# Side-chain replacements in a nanobody against sigma-70

A leucine on a target helix, flanked by charged and polar neighbours, lay in the middle of the site covered by this nanobody. The target was RNA polymerase subunit sigma-70 from Eubacteriales, possibly a single domain of it. All structures and binding effects here were computed rather than measured, and may be mistaken.

Target sequence: MTREQLENYHDIIVRLKDLKTTIVTDSVKGSLDEYPYINHSVTLHGVRRDEKARQEVKLLEQEKDAIDGFIDGIEDVRVRNILDWKYRKGFGWNEIAAHSGRSISAEKEYSRRFFKRNLQK

Starting nanobody: QVQLQESGGGLVQAGGSLRLSCAASGYTPGILYMGWYRQAPGKEREFVAAITFPGITLYADSVKGRFTISRDNAKNTVYLQMNSLKPEDTAVYYCAAEQLFRGRYNGYWGQGTQVTVSS

Modelled complex:
């Protein structure tokens, strides 16, 4: 697990939502067989947009699950809470400090020590 | 704003190997993943493999166990090692990337590289 993987979590959630909307929109047009409905698959660069979106969802859900498993498996509750707030909930350091009751610098330093000992370069 | 350049295609005998490369250039920050699609004559372009920036991989069932996707972060380059090639792997192989830029997702495609597997 790298810091870069953790930093991508919010973007992954936003992208997954967009992709799932794309899949539903394109599938609904094709799944309604009632007269006079017509299947309109959107194709870009020779690939169906809903098919490309389905492959992307599979990929990004695996990355999300890896991040979740990493954070949820941290034994140190203080580190687990900081990482959950920072990367999954998207809190700024002011919000993290307010929730923990510790200073910004204390929580930054505590998490930084964890990264130094526990993350690959 | 991202340019993708494939290389490594060619003619190979069945059972042989090839290694494809795709280099990303231009404004590369925010690329979430890169991957490969392929298109055989008369068919739709189909998914082959993808890798996220931190290294999570996904493969199509038809290539799993034979193809390996990897990346070199320092060079913004992904590789597709293709082993045990079959005639049905014959296609134009396209590099693809998805980038988050200014709150929007942008998709990019390379020009393609031909892979031909003879029996």
């Amino acid at each position: 697990m790298t810091r870069e993987q953790l930093e991508n979590y919010h973007d992954i959630i936003v992208r997954l939502k967009d992709l799932k909307t794309t899949i539903v929109t394109d599938s609904v047009k094709g799944s309604l067989d009632e007269y006079p409905y017509i299947n309109h698959s959107v194709t870009l660069h020779g690939v169906r947009r809903d098919e490309k979106a389905r492959q992307e969802v599979k990929l990004l859900e695996q990355e999300k699950d890896a991040i979740d498993g990493f954070i949820d498996g941290i034994e140190d509750v203080r580190v687990r809470n900081i990482l959950d707030w920072k990367y999954r909930k998207g809190f700024g350091w002011n919000e993290i400090a307010a929730h923990s009751g510790r200073s910004i610098s204390a929580e930054k330093e505590y998490s930084r020590r964890f990264f130094k000992r526990n993350l690959q370069k | 704003q991202v340019q993708l350049q494939e290389s490594g295609g060619g003619l190979v005998q069945a059972g042989g190997s090839l290694r494809l490369s795709c280099a990303a250039s231009g404004y590369t920050p925010g690329i979430l993943y890169m991957g490969w699609y392929r298109q055989a004559p008369g068919k739709e372009r189909e998914f082959v493999a993808a890798i996220t920036f931190p290294g999570i991989t996904l493969y199509a069932d038809s290539v799993k166990g034979r193809f390996t996707i990897s990346r070199d972060n320092a060079k913004n380059t992904v590789y597709l090692q293709m082993n045990s090639l079959k005639p049905e792997d014959t296609a134009v192989y396209y590099c693809a990337a998805e980038q988050l830029f200014r709150g929007r997702y942008n998709g990019y495609w390379g020009q393609g590289t031909q892979v031909t597997v003879s029996s």

Numbering runs sequentially along each chain, without an antibody scheme. The central leucine was target Leu59. Each variant was built on the baseline, meaning the best design so far, and compared with it. All replacements were in the binder.

## Leu58Tyr and Tyr105Gln

Binder Leu58, in CDR2, lay against target Gln55, Lys58 and Leu59. In CDR3, Tyr105 rested on target Arg15 and hydrogen-bonded to the backbone of Asp11 and Arg15. The variant was predicted to lose much of its affinity. No reliable bound arrangement emerged, so crowding at position 58 and loss of the ring at 105 were only possible causes.

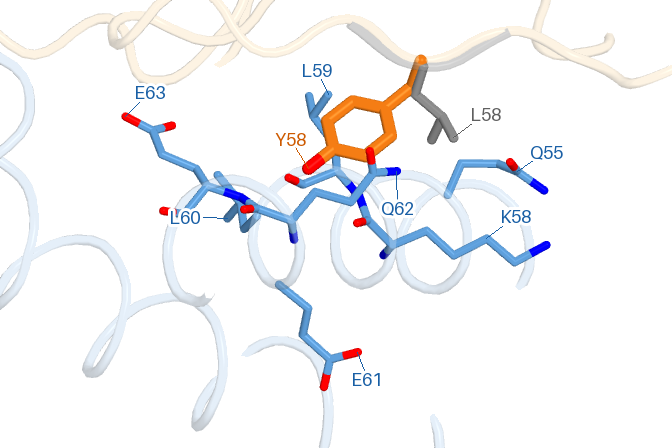
Leu58Tyr overlaid on the baseline pose near target Gln55, Lys58 and Leu59, with the old side chain gray, the new one orange and target residues blue. Each close-up shows one of several predicted models, with close polar atoms joined by dashes; a bond that most other predictions lack is treated as absent in the text.

## Thr52His and Leu58Met

Thr52 in CDR2 touched target Leu59 and Glu63, sharing that leucine with binder Leu58. For this pair, binding was expected to fall sharply. The nanobody could not be placed with confidence. Methionine is a mild substitute for leucine, which cast some suspicion on the bulkier histidine.

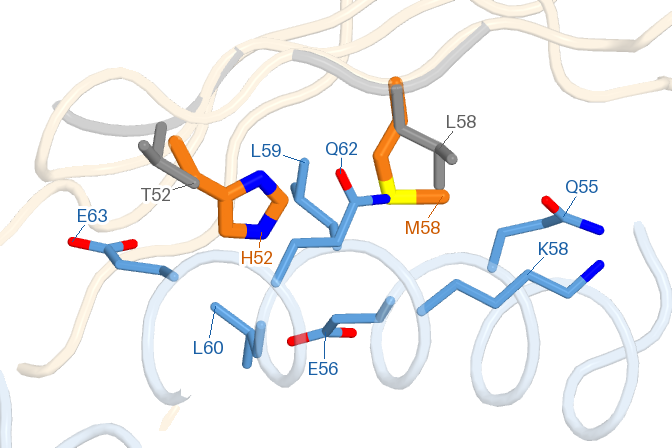
Thr52His and Leu58Met on the baseline pose, beside target Gln55, Leu59 and Glu63.

## Tyr33Val and Leu58Gln

Tyr33 in CDR1 hydrogen-bonded to target Glu56 and, like binder Leu58, contacted target Leu59. These replacements were predicted to be highly detrimental, and the bound geometry was uncertain. Valine cannot supply that hydrogen bond, and glutamine probably made a poorer partner for the target's leucine.

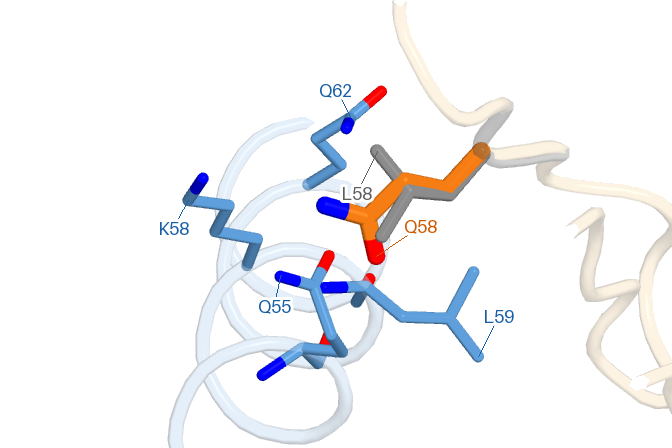
Leu58Gln on the baseline pose, facing target Gln55, Lys58, Leu59 and Gln62.

## Ala50Phe and Tyr105Asp

Ala50 in CDR2 met target Leu59, while binder Tyr105 lay along target Arg15. The pair amounted to a large downgrade in modelled binding, with no dependable complex to inspect. Phenylalanine may not have fitted where a methyl group sat, and aspartate may have been repelled by target Asp11.

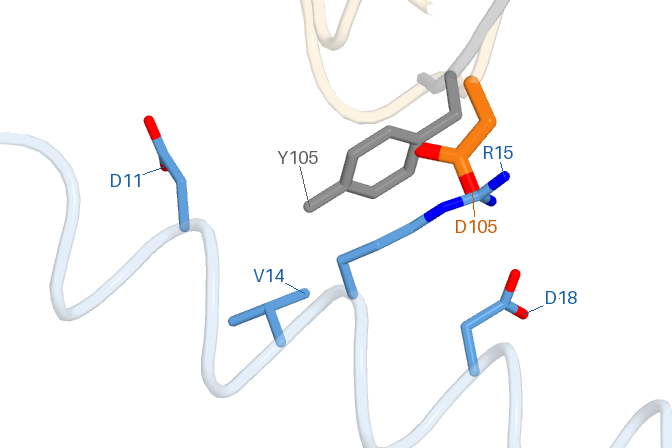
Tyr105Asp on the baseline pose, near target Asp11, Val14, Arg15 and Asp18.

## Leu100Ala

Leu100 in CDR3 leaned on target Asp11. The Leu100Ala variant was predicted to gain affinity, and it became the baseline. Alanine kept that contact, while binder Tyr105 gained packing against target Asp11 and Val14. A large hydrophobic group offers a carboxylate little, and trimming it plausibly let the tyrosine settle closer.

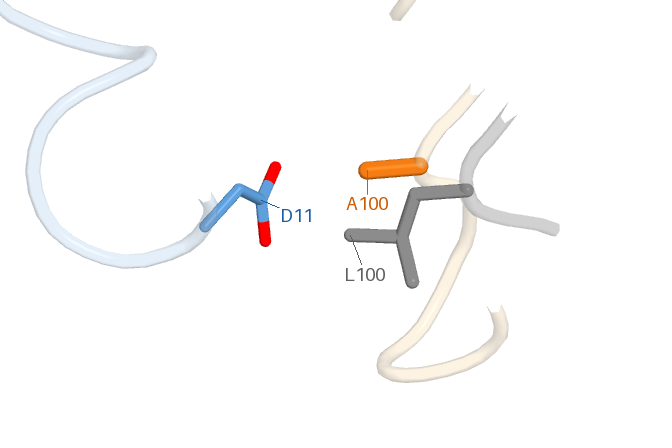
Leu100Ala beside target Asp11.

## Leu58Glu and Glu98Ala

Glu98 in CDR3 formed salt bridges with target Arg15 and Lys52, though it also lay near the like-charged Glu56. Binder Leu58 still covered target Gln55, Lys58 and Leu59. Binding was expected to drop steeply. No trustworthy pose resulted, but removing salt bridges and putting a charge beside a leucine could each have been costly.

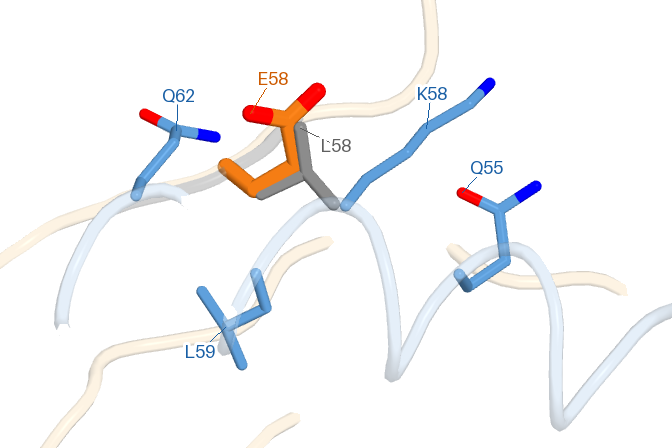
Leu58Glu on the baseline pose, near target Gln55, Lys58 and Leu59.

## Ile56Trp and Glu98His

Ile56 in CDR2 sat against target Gln62 and Glu63, and binder Glu98 paired with target Arg15 and Lys52. The combination was predicted to harm binding severely, and its contacts remained unclear. Histidine lacks the negative charge for those pairings, and tryptophan may have been too large.

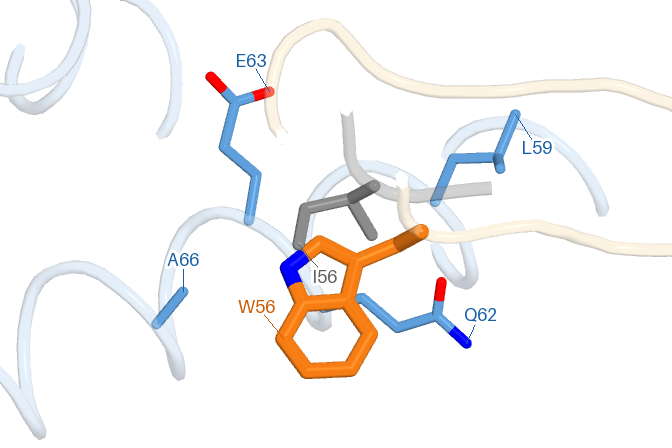
Ile56Trp with target Leu59, Gln62, Glu63 and Ala66.

## Leu58Gln and Ala100Thr

Binder Leu58 contacted the helix around target Leu59, and binder Ala100 touched target Asp11. The computed result was a major downgrade, without a convincing placement. Leu58Gln had now fared badly alongside different partners, which suggested a cost of its own, although threonine could have contributed.

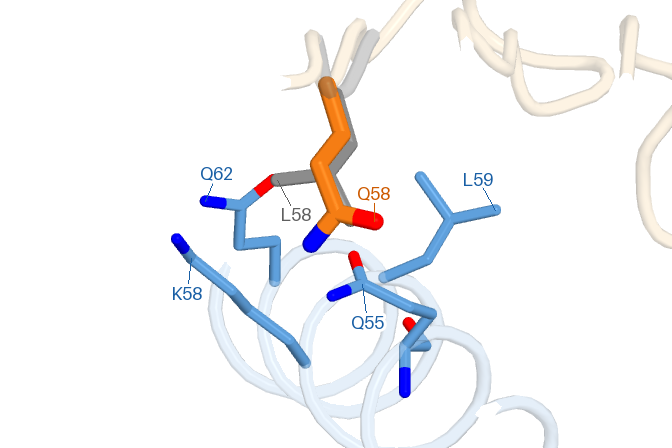
Leu58Gln among target Gln55, Lys58, Leu59 and Gln62.

## Ala50Gly and Thr57Asp

Binder Ala50 rested on target Leu59, whereas Thr57 in CDR2 only grazed target Leu59 and Gln62. This variant was predicted to bind far more weakly, and its position on the target was unresolved. Glycine removed a methyl group and may have loosened the backbone, while aspartate possibly brought charge too near the leucine.

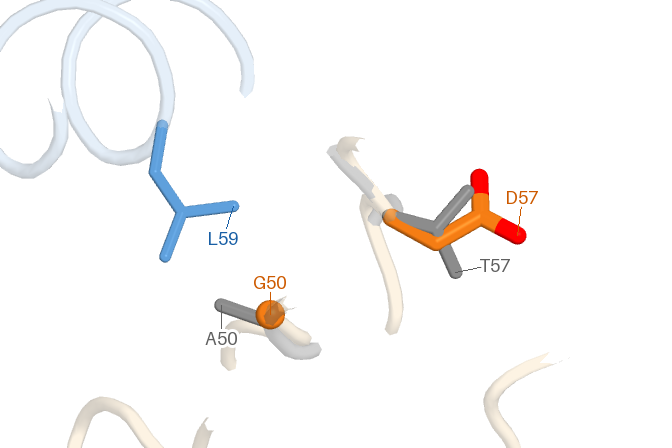
Ala50Gly and Thr57Asp on the baseline pose, with target Leu59.

## Phe53Ala and Ile56Gln

Both CDR2 residues set hydrophobic side chains against polar ones: Phe53 against target Glu4, and Ile56 against target Gln62 and Glu63. Binding was expected to rise greatly, and both replacements joined Leu100Ala in the baseline.

Ala53 made a backbone hydrogen bond to target Gln5, and Gln56 lay against target Gln62 and Ala66. In CDR1, Leu32 and Tyr33 reached target Leu60, with Leu32 also meeting target Asn8. Removing the ring may have let both loops approach, and glutamine probably suited its polar surroundings, but neither replacement was tested alone.

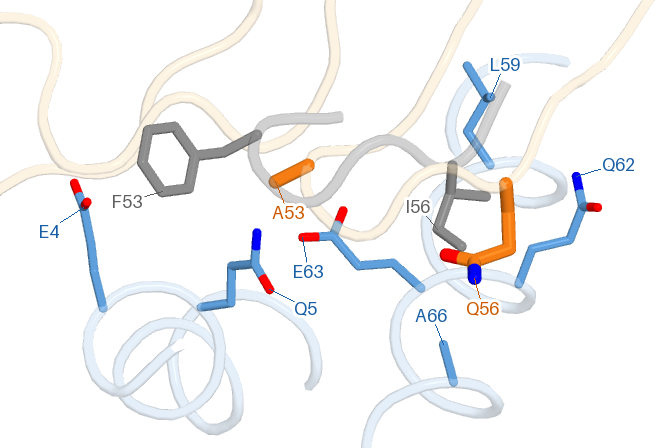
Phe53Ala and Ile56Gln with target Glu4, Gln5, Gln62, Glu63 and Ala66.

## Leu58Thr and Tyr105Trp

In this baseline, binder Leu58 touched target Lys58 and Leu59, and binder Tyr105 touched target Arg15. The replacements were predicted to be strongly detrimental.

Thr58 retained only target Leu59. Trp105 kept target Arg15 and added Leu60, and binder Thr52 gained a hydrogen bond to target Glu63. However, binder Leu32 and Tyr33 lost target Leu60, and binder Ala50 lost target Leu59. The new contacts apparently did not repay the disturbed central packing.

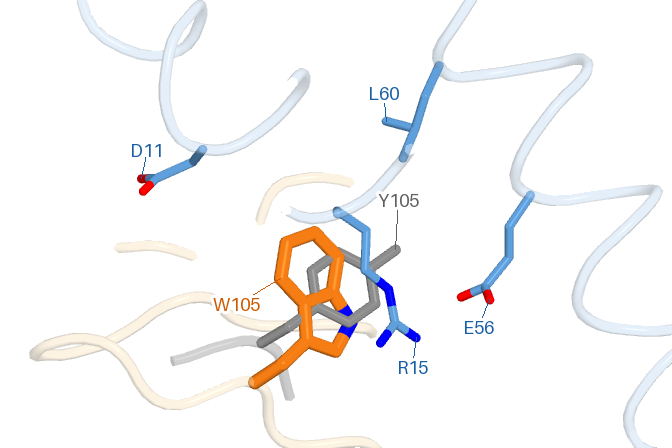
Tyr105Trp with target Asp11, Arg15, Glu56 and Leu60.

## Tyr33Lys

Binder Tyr33 hydrogen-bonded to target Glu56 and lay across Glu56, Leu59 and Leu60. Lysine was a severe downgrade in predicted binding and left no credible pose. Although it could in principle pair with glutamate, charge seemed no substitute for the tyrosine's broad ring and hydroxyl.

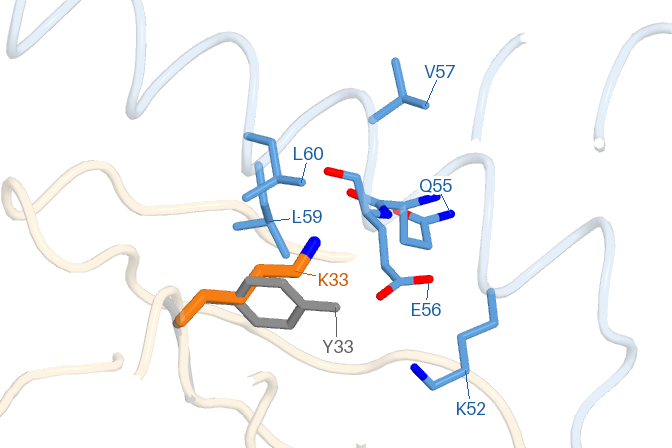
Tyr33Lys on the baseline pose, near target Glu56, Leu59 and Leu60.

## Pro29Ser and Ala53Leu

Pro29 in CDR1 scarcely reached target Glu4, and binder Ala53 had its backbone hydrogen bond to target Gln5. The variant was predicted to lose a great deal of affinity.

Ser29 made no lasting contact. Leu53 exchanged the hydrogen bond for packing against target Glu4, as phenylalanine had packed, and CDR1 lost its contacts with target Asn8 and Leu60. Contacts regained with target Glu63 and Val14 also recalled the earlier arrangement. This reversal supported a small residue at position 53, though losing proline may have mattered too.

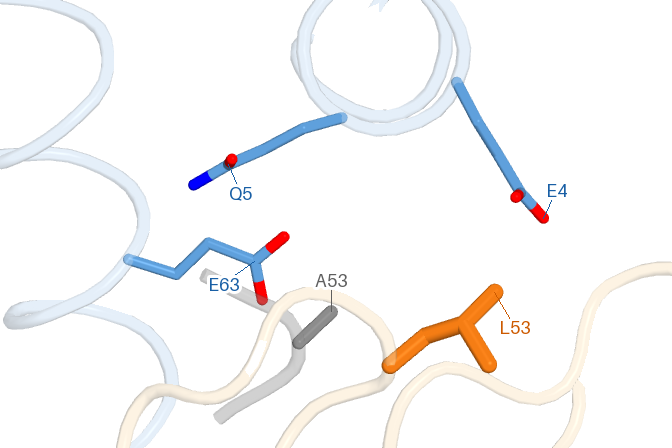
Ala53Leu with target Glu4, Gln5 and Glu63.

## Leu58Pro and Gly103His

Binder Leu58 rested on target Lys58 and Leu59, while Gly103 in CDR3 brushed target Asp11. Binding was expected to fall a long way, and no clear bound structure was obtained. Introducing proline and removing glycine both restrict the backbone, so either loop might have been distorted.

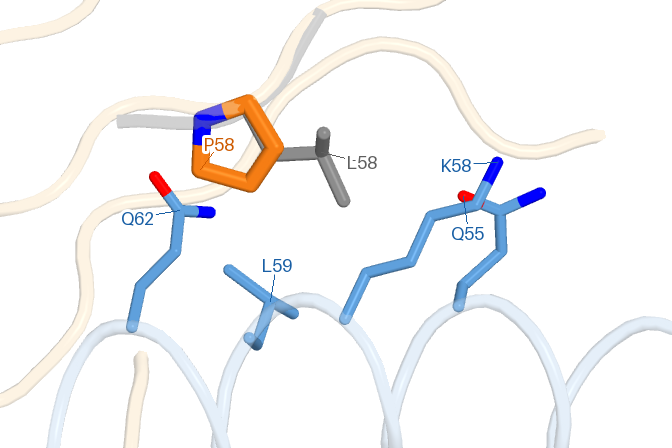
Leu58Pro on the baseline pose, beside target Gln55, Lys58 and Leu59.

## Gly30Lys and Ala50Val

Gly30 in CDR1 made marginal contact with target Glu4 and Asn8, and binder Ala50 abutted target Leu59. The pair was predicted to be very damaging, with no reliable contacts to explain why. Variants with larger and smaller residues at position 50 had all suffered, hinting at an alanine-sized space, though each carried another replacement.

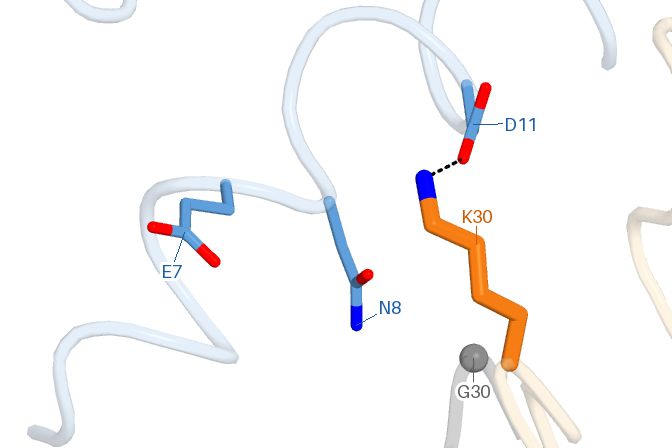
Gly30Lys near target Glu7, Asn8 and Asp11.

## Pro54Ser and Glu98Asp

Pro54 in CDR2 touched target Met1 and Glu63. Binder Glu98 now formed a salt bridge with target Lys52 while pressing against the like-charged Glu56. The pair was an upgrade in predicted binding and was kept.

Ser54 stayed against target Met1 and hydrogen-bonded to Glu63 through both side chain and backbone, which proline cannot do. Binder Thr52 also bonded to that glutamate. Asp98 paired with target Arg15 instead of Lys52 and remained near Glu56 without packing against it. Binder Leu58 and Tyr105 regained target Gln55 and Val14, respectively, while binder Tyr33 lost target Leu60. Either the hydrogen bonds or the shorter acid could have accounted for the gain.

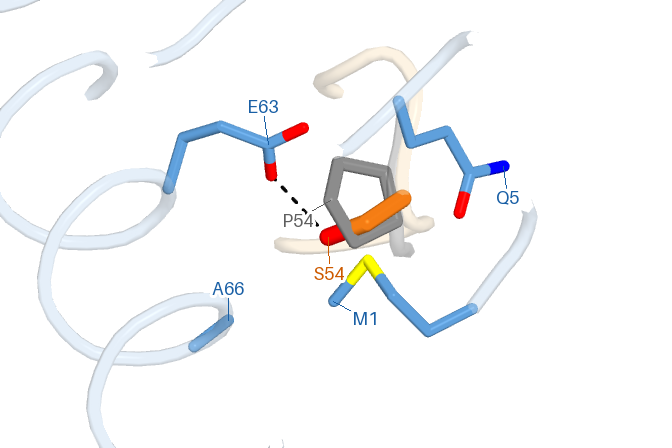
Pro54Ser with target Met1, Gln5, Glu63 and Ala66.

## The resulting design and the target's preferences

The best design carried Phe53Ala, Pro54Ser, Ile56Gln, Glu98Asp and Leu100Ala. Its interface was modelled confidently, and its predicted binding was far better than the start's.

Final nanobody: QVQLQESGGGLVQAGGSLRLSCAASGYTPGILYMGWYRQAPGKEREFVAAITASGQTLYADSVKGRFTISRDNAKNTVYLQMNSLKPEDTAVYYCAADQAFRGRYNGYWGQGTQVTVSS

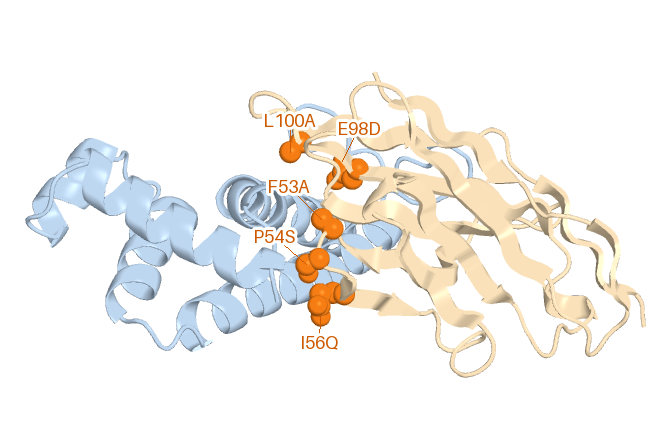
The whole final complex, with the target pale blue, the binder pale orange and side chains that differ from the start as orange spheres.

The predictions favored surrounding target Leu59 with binder Tyr33, Ala50, Thr52 and Leu58: a hydrogen-bonding aromatic, a methyl group, a small hydroxyl and a branched hydrophobe. Of these, only Tyr33 was tested alone. Near target Arg15, they favored tyrosine at binder position 105 and an acid at 98. Framework Tyr37, Arg45 and Trp109 held the target loop from His45 to Val47 but were never varied.

Around that core, the predictions favored less bulk and more polarity, with alanine at binder positions 53 and 100, a hydrogen-bond donor at 54 and glutamine at 56. They argued against large hydrophobic groups facing target Glu4 or Asp11, against removing the charge at binder position 98, and against resizing or charging the side chains around target Leu59.